# Shaping a minibinder for a cyanobacterial nuclease domain protein

The target is a PD-(D/E)XK nuclease domain-containing protein from Cyanobacteriota, possibly a single domain of it: MNQGGRAVISGNVLEKTVETILQVHGYTEICRDLPKKRRRDWLLYSHEPPKRYSKQVYIGSGIYGTAIYVDFYVFNSVSIPDGLIVECKWQQAGGSVDEKLPYLNLNIQTCYPSPTVVLIDGEGMKKGAINWLTRQVDCNPNLLAVHNLTHFMIWANNHL

The starting design is an 86-residue minibinder: MSEDEELTEEEIEALLILVKAAIMVRSFGPSEEEIEKLVKEQGGGYTFEEVYEKLKERLKRRKKSEALLELLEMVREEYEEGLEEQ

A model of the two together, with the target as the first chain:
Amino acid sequence: MNQGGRAVISGNVLEKTVETILQVHGYTEICRDLPKKRRRDWLLYSHEPPKRYSKQVYIGSGIYGTAIYVDFYVFNSVSIPDGLIVECKWQQAGGSVDEKLPYLNLNIQTCYPSPTVVLIDGEGMKKGAINWLTRQVDCNPNLLAVHNLTHFMIWANNHL
Amino acid sequence: MSEDEELTEEEIEALLILVKAAIMVRSFGPSEEEIEKLVKEQGGGYTFEEVYEKLKERLKRRKKSEALLELLEMVREEYEEGLEEQ
């Protein structure tokens, strides 16, 4: 029985794919050896290298007072000096990630310190939930874009 | 100067097909036949192995390809391990 192992393994592939896309565009992981709660300050105030990112970065508390760790926090001293957050959501089946998209949107709007791209993919994700979140881009200035994995790769060619 | 070139549309499409197949086999556990049917539908009639080998050869020609080749090998390994668990 591999239920927990399958979920972890699937998440690892998605995260590695996004990380590889960042590396293809010249970004270097920093702060890997720092506690998750110290990574944001180092990203913000390091100036080397100019293209840098960290994973699992603490950004403070959400609307319920619980800690928020974002999947990727990306900086480019020239084009993204104030940071870009990338959140990755993947649901193949039997999950509840799509039920939490309104919570994510509110946290992005009120608690996230930088513009945020949400990467959403997986056959188990309800189209209505994706469509609803995509419409929030128009009224949530901190929600920069909603992409599936294909559109994220294309978007990265043009923006990262 | 970038250390790597942009991914082409063909490279993106091939990588997406392989990544999604590897995630599907680890997440759902469908049969190899069912997954290969989906791969062929998305990839113009090619199998997972054919898409993998073509993309691998293309990536080897890039100026800097180490990170992409590491990802590709992880994806192949996850796919094969997922099929073995069935």

The site on the target is mostly helical, spanning residues from R6 to H25 and from L149 to N157. Strands supply W90 and D121, and loops add Q92 and E123. All structures and outcomes here are computed rather than measured, with each mutation judged by comparing modelled interfaces.

## The N-terminal loop and helix 2

What happens when D4S and E5I remove two negative charges from the binder's N-terminal loop? D4 has no consistent partner, and E5 only grazes target V24.

Prediction: The variant ranks better than the start and becomes the running best. S4 rests against target H25, while I5 lies against target V24 and forms a backbone-to-backbone hydrogen bond with it. Binder L15 loses contact with target M153. The loop seems better anchored, though neither mutation can be credited alone.

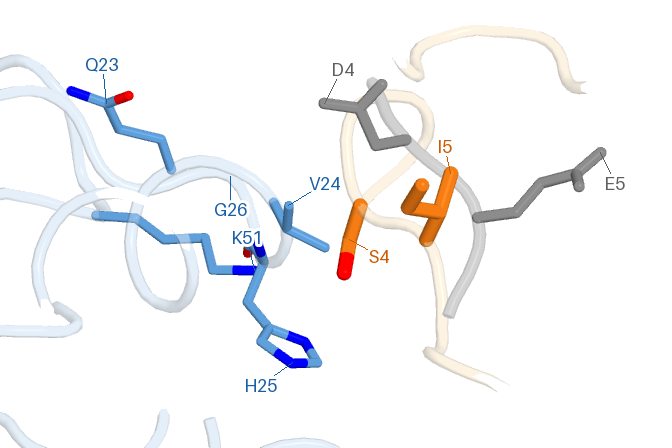
D4S and E5I near target V24 and H25, with old side chains gray, new ones orange and target residues blue. These views use one predicted model apiece and draw its polar contacts as dashes; a bond that most other predictions lack is treated as absent in the text.

L38, in binder helix 2, makes no lasting contact with the target. How does L38K fare?

Prediction: It ranks better and is carried forward. K38 forms a salt bridge with target E123, so the likely benefit is a long, positive side chain reaching a carboxylate that leucine cannot pair with.

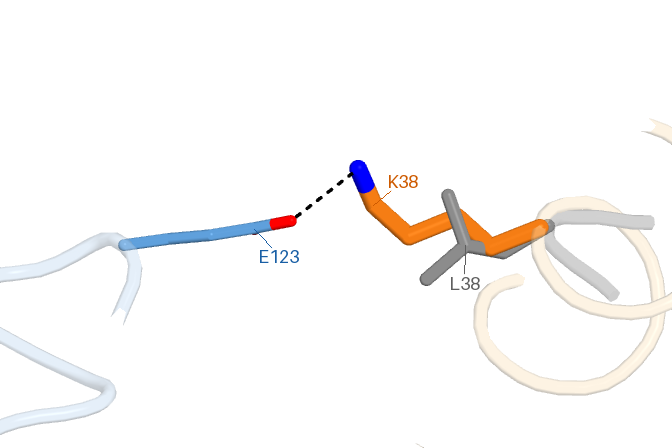
L38K beside target E123.

## Helices 1 and 4

Binder S27 touches target Q92 and has a backbone hydrogen bond to target R6, while binder L68 sits against target T20 and V24. What follows from S27R with L68K?

Prediction: The pair ranks far worse and is dropped. The binder cannot be placed reliably on the target, so there are no new contacts to read. Lysine may suit the patch around V24 poorly, or arginine may repel R6, but the two effects are not separated.

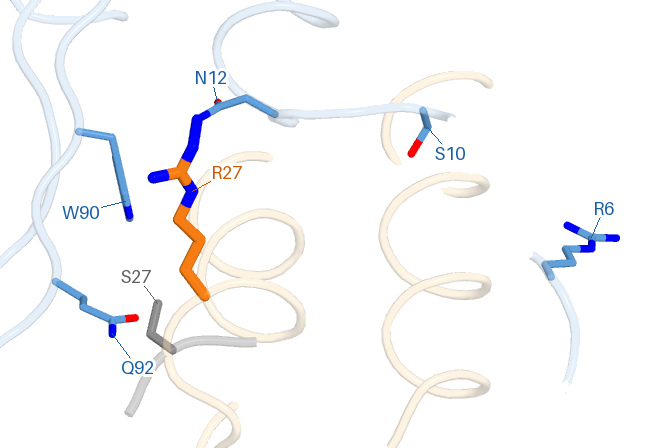
S27R among target R6, S10, N12, W90 and Q92.

Binder F28, in helix 1, only brushes target R6 and A93. What does shrinking it through F28V do?

Prediction: The rank is about the same, and F28 stays. Valine meets target Q3, and binder S4 gains a hydrogen bond to target H25. The ring apparently contributes little in this arrangement.

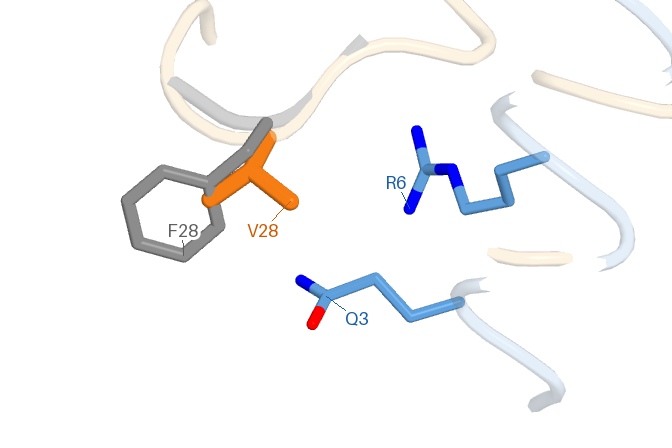
F28V with target Q3 and R6.

How does E70H fare, replacing a glutamate in binder helix 4 that has no regular target partner?

Prediction: It ranks level with the running best and is not kept. Histidine finds no partner either, which probably explains the indifference.

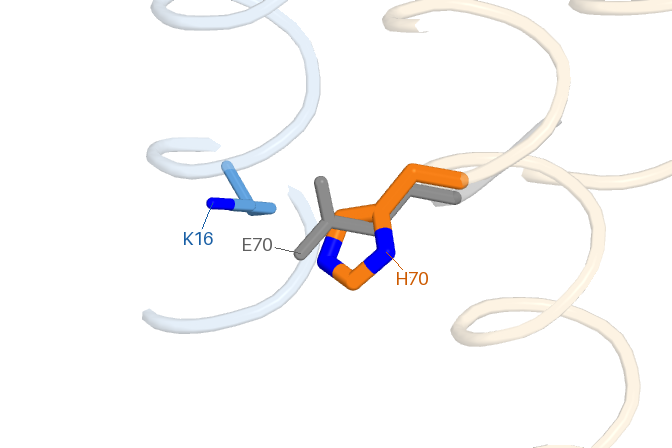
E70H and target K16.

Binder L16, in helix 1, leans on target L149. What comes of making it smaller and polar with L16T?

Prediction: This variant ranks better and takes over as the running best. T16 hydrogen-bonds to target T150. Elsewhere, binder I12, V19 and K38 gain packing contacts with target T150, L149 and E123, respectively. A polar group may suit the neighboring T150 hydroxyl, and removing leucine may let the helix settle closer.

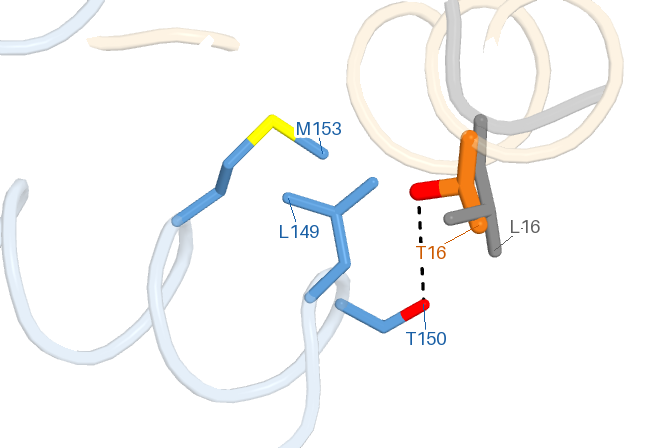
L16T facing target L149, T150 and M153.

What is the effect of L68A, which shortens the binder leucine lying across target T20 and V24?

Prediction: The design ranks worse, so L68 remains. Alanine scarcely reaches either residue, and binder M74 loses contact with target N12. This patch seems to need nonpolar bulk, a reading consistent with the earlier variant containing L68K.

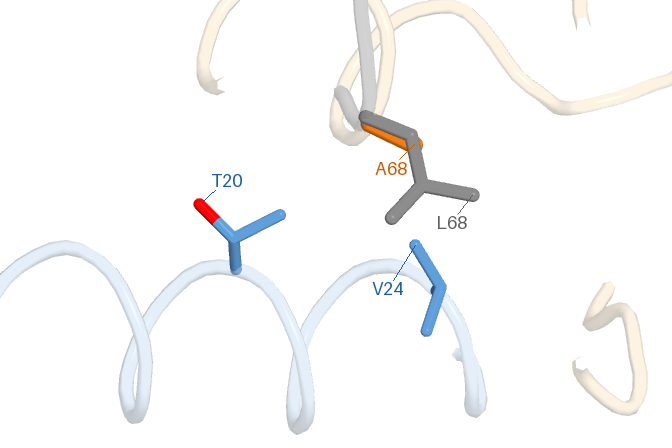
L68A opposite target T20 and V24.

Binder E81, further along helix 4, has no persistent target contact. Does reversing its charge with E81K matter?

Prediction: The rank hardly moves, and the mutation is left behind. K81 also stays clear of the target, presumably too distant for its charge to count.

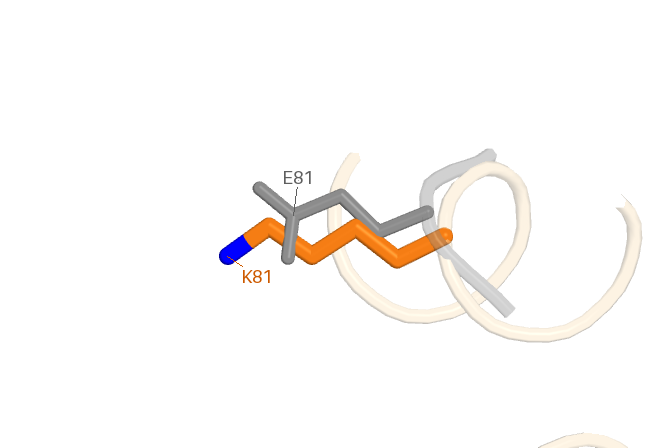
E81K, with no target residue close enough to be drawn.

Binder A67 lightly touches target T20 and Q23. How does helix 4 take A67P?

Prediction: The variant ranks about the same and is not adopted. Proline sits against target Q23. It often disrupts helices because it lacks a backbone NH, but may be tolerated here because it lies toward the helix's beginning.

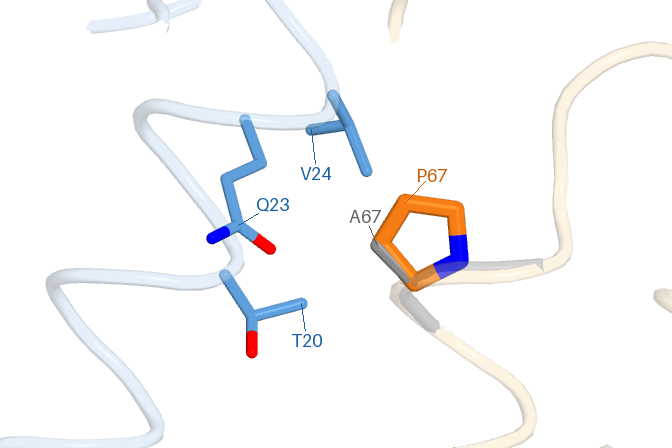
A67P near target T20, Q23 and V24.

Binder S27 contacts target Q92, and binder M74 lies against target N12, V13 and K16. What results from combining S27E and M74Y?

Prediction: There is no clear change in rank, and neither is retained. E27 touches Q92 and hydrogen-bonds to its backbone, while Y74 keeps V13 and K16 but not N12. Binder S2 gains a hydrogen bond to the backbone of target G26, and binder L68 loses target T20. Gains and losses may cancel.

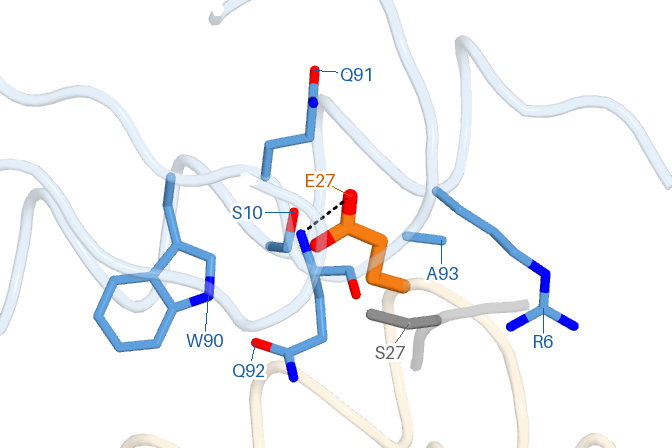
S27E with target R6, S10, W90 and Q92.

## The loop beside target N157

Binder E6 rests against target N157. What does the charge swap E6K bring?

Prediction: With the rank essentially unchanged, E6 stays. Lysine keeps the N157 contact, and binder S4 gains a hydrogen bond to target H25. Since asparagine is neutral, a long side chain of either charge may serve.

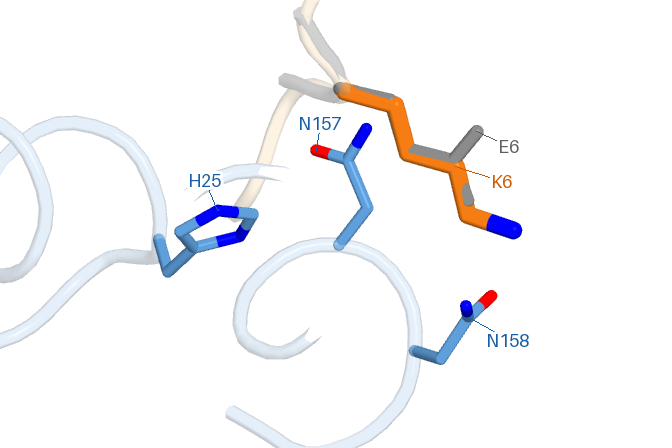
E6K near target H25, N157 and N158.

## Helix 1 and its neighbors

How does S27E fare alone, replacing the binder serine that touches target Q92?

Prediction: It ranks on a par with the running best, which stands. Glutamate now contacts target S10 and hydrogen-bonds to it, apparently trading one polar partner for another of similar worth.

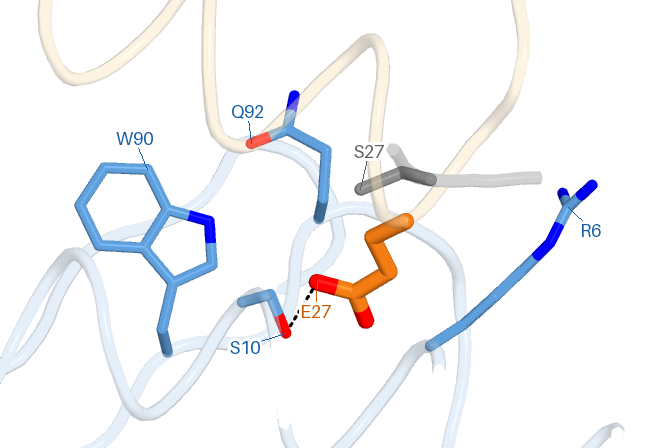
S27E amid target R6, S10, W90 and Q92.

Binder S27 meets target Q92, while F28 skims target Q3, R6 and A93. What happens when both grow, through S27L and F28W?

Prediction: The pair ranks about the same and is set aside. L27 lies against target W90 and Q92, and W28 against target Q3. Binder I23 gains target L14, but binder M24, L68 and M74 lose target Q92, T20 and N12, respectively. The added bulk seems merely to redistribute contact.

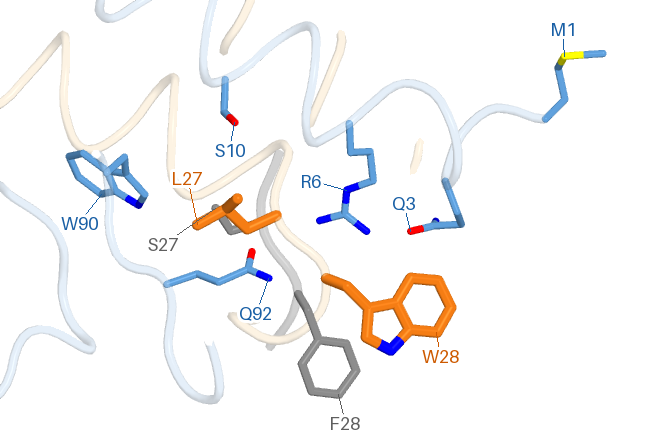
S27L and F28W with target Q3, R6, W90 and Q92.

Binder V19 nestles against target L149. What does V19H do to the design?

Prediction: It ranks far worse, and valine is retained. H19 keeps L149 and hydrogen-bonds to target T17, while binder S4 bonds to the backbone of target H25 and binder L7 reaches target I21. However, binder I12 loses target T150, and binder K20 loses both its contact with target W90 and its salt bridge with target D121. The larger, polar ring probably pushes helix 1 out of place, costing more than the new hydrogen bonds return.

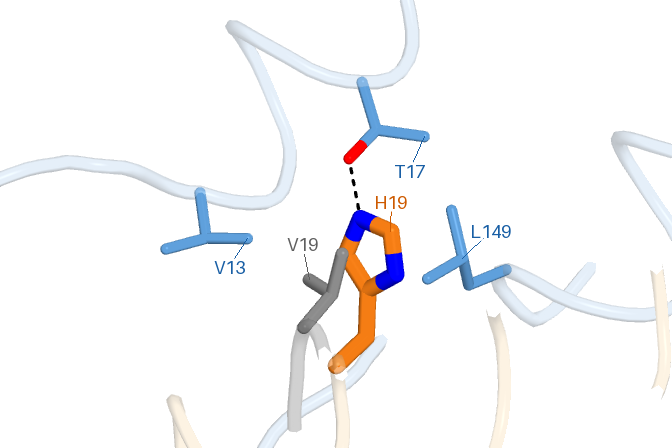
V19H among target V13, T17 and L149.

Binder T16 hydrogen-bonds to target T150. Binder R26 touches target I9 and has a backbone hydrogen bond to target R6. How do T16Q and R26Y fare together?

Prediction: The rank holds roughly steady, and neither goes forward. Q16 touches target L149, Y26 lies against R6 and I9, and both hydrogen bonds disappear. Unless tyrosine is compensating, the earlier gain at position 16 may owe more to replacing leucine with a polar residue than to the T150 bond itself.

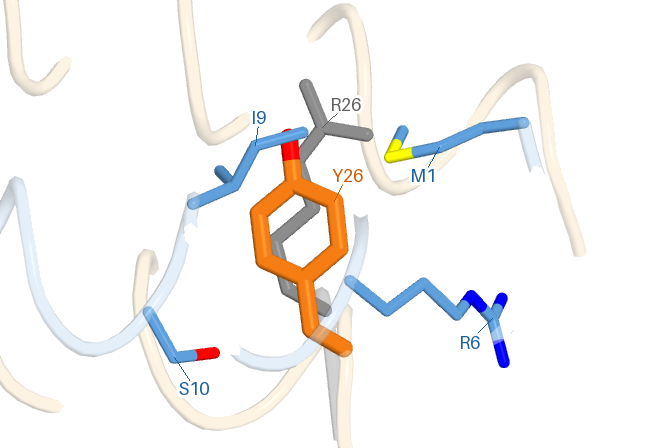
R26Y beside target R6, I9 and S10.

Binder P30, in the loop after helix 1, has no stable target contact, and binder S27 touches target Q92. What comes of pairing S27E with P30V?

Prediction: The variant ranks better, and both mutations enter the running best. E27 hydrogen-bonds to the backbone of target V13, while V30 just grazes Q92. Binder V19, I23 and F28 gain target T17, L14 and W90, respectively, while binder L68 loses target T20 and binder M74 loses target N12. Because S27E alone makes no difference, P30V appears to matter, by itself or with glutamate. Removing proline may free the loop and let helix 1 seat more closely.

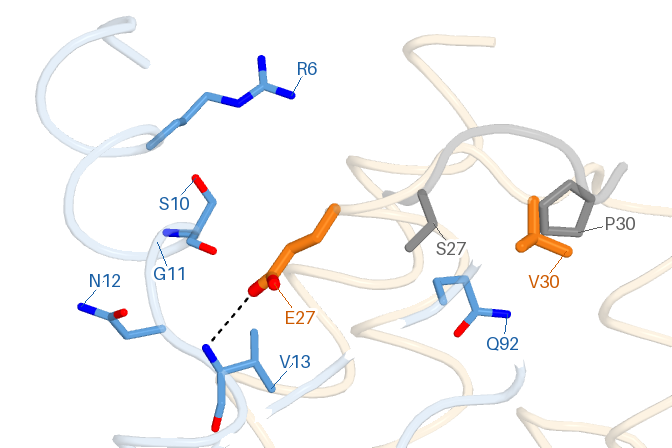
S27E and P30V near target S10, V13 and Q92.

Binder V19 now touches target T17 and L149, and binder M74 touches target V13 and K16. What is the result of V19H with M74W?

Prediction: This combination ranks far worse and is discarded. H19 keeps T17 but loses L149, while W74 spans target N12, V13 and K16. Histidine is the likelier cause, given its earlier result alone, although M74W is never tested separately.

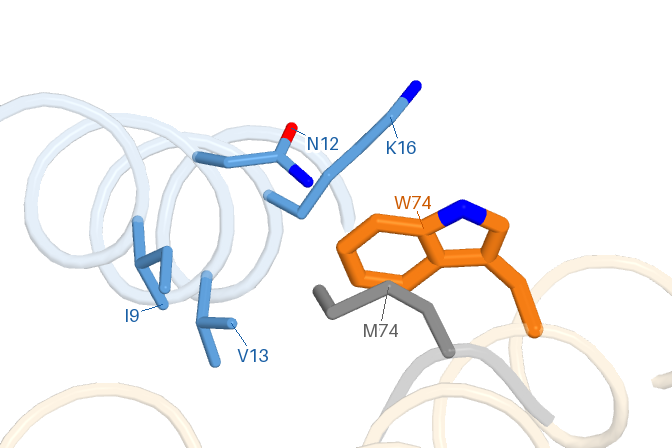
M74W with target I9, N12, V13 and K16.

## The whole interface

The best design overall carries D4S, E5I, L16T, S27E, P30V and L38K. It ranks far better than the start, and its interface is predicted with confidence.

Its sequence is: MSESIELTEEEIEALTILVKAAIMVREFGVSEEEIEKKVKEQGGGYTFEEVYEKLKERLKRRKKSEALLELLEMVREEYEEGLEEQ

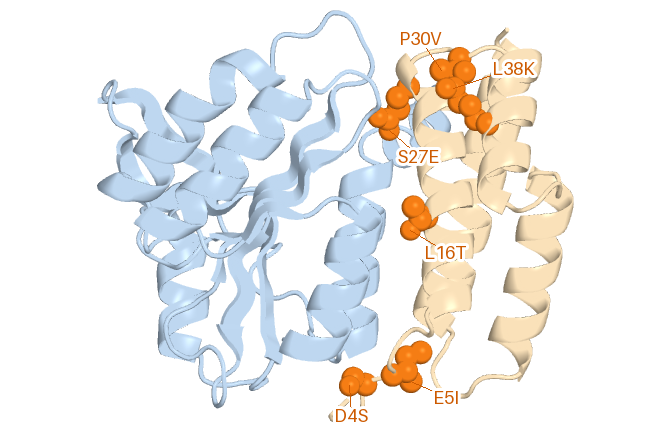
The final complex, with the target pale blue, the binder pale orange and side chains that differ from the start as orange spheres.

The predictions favor a binder whose helix 1 presents a closely fitted, largely nonpolar face. I12 and L15 cover target M153, a compact V19 fits against target T17 and L149, and I23 meets target V13, L14 and W90. A polar residue such as threonine suits position 16, beside target T150. Lysines at 20 and 38 supply positive partners for target D121 and E123. Glutamate at 27 is favored in combination with valine at 30, but brings no gain alone.

In the N-terminal loop, the favored pair is S4 and I5, against target H25 and V24, while the L7 backbone bonds to target N157. On helix 4, a sizeable nonpolar side chain is preferred at 68, over target V24, with L71 and M74 covering the target helix from V13 to T20.

Changes at binder positions 6, 67, 70 and 81 make little computed difference. The predictions argue against histidine at 19, alanine at 68, and the combination of arginine at 27 with lysine at 68.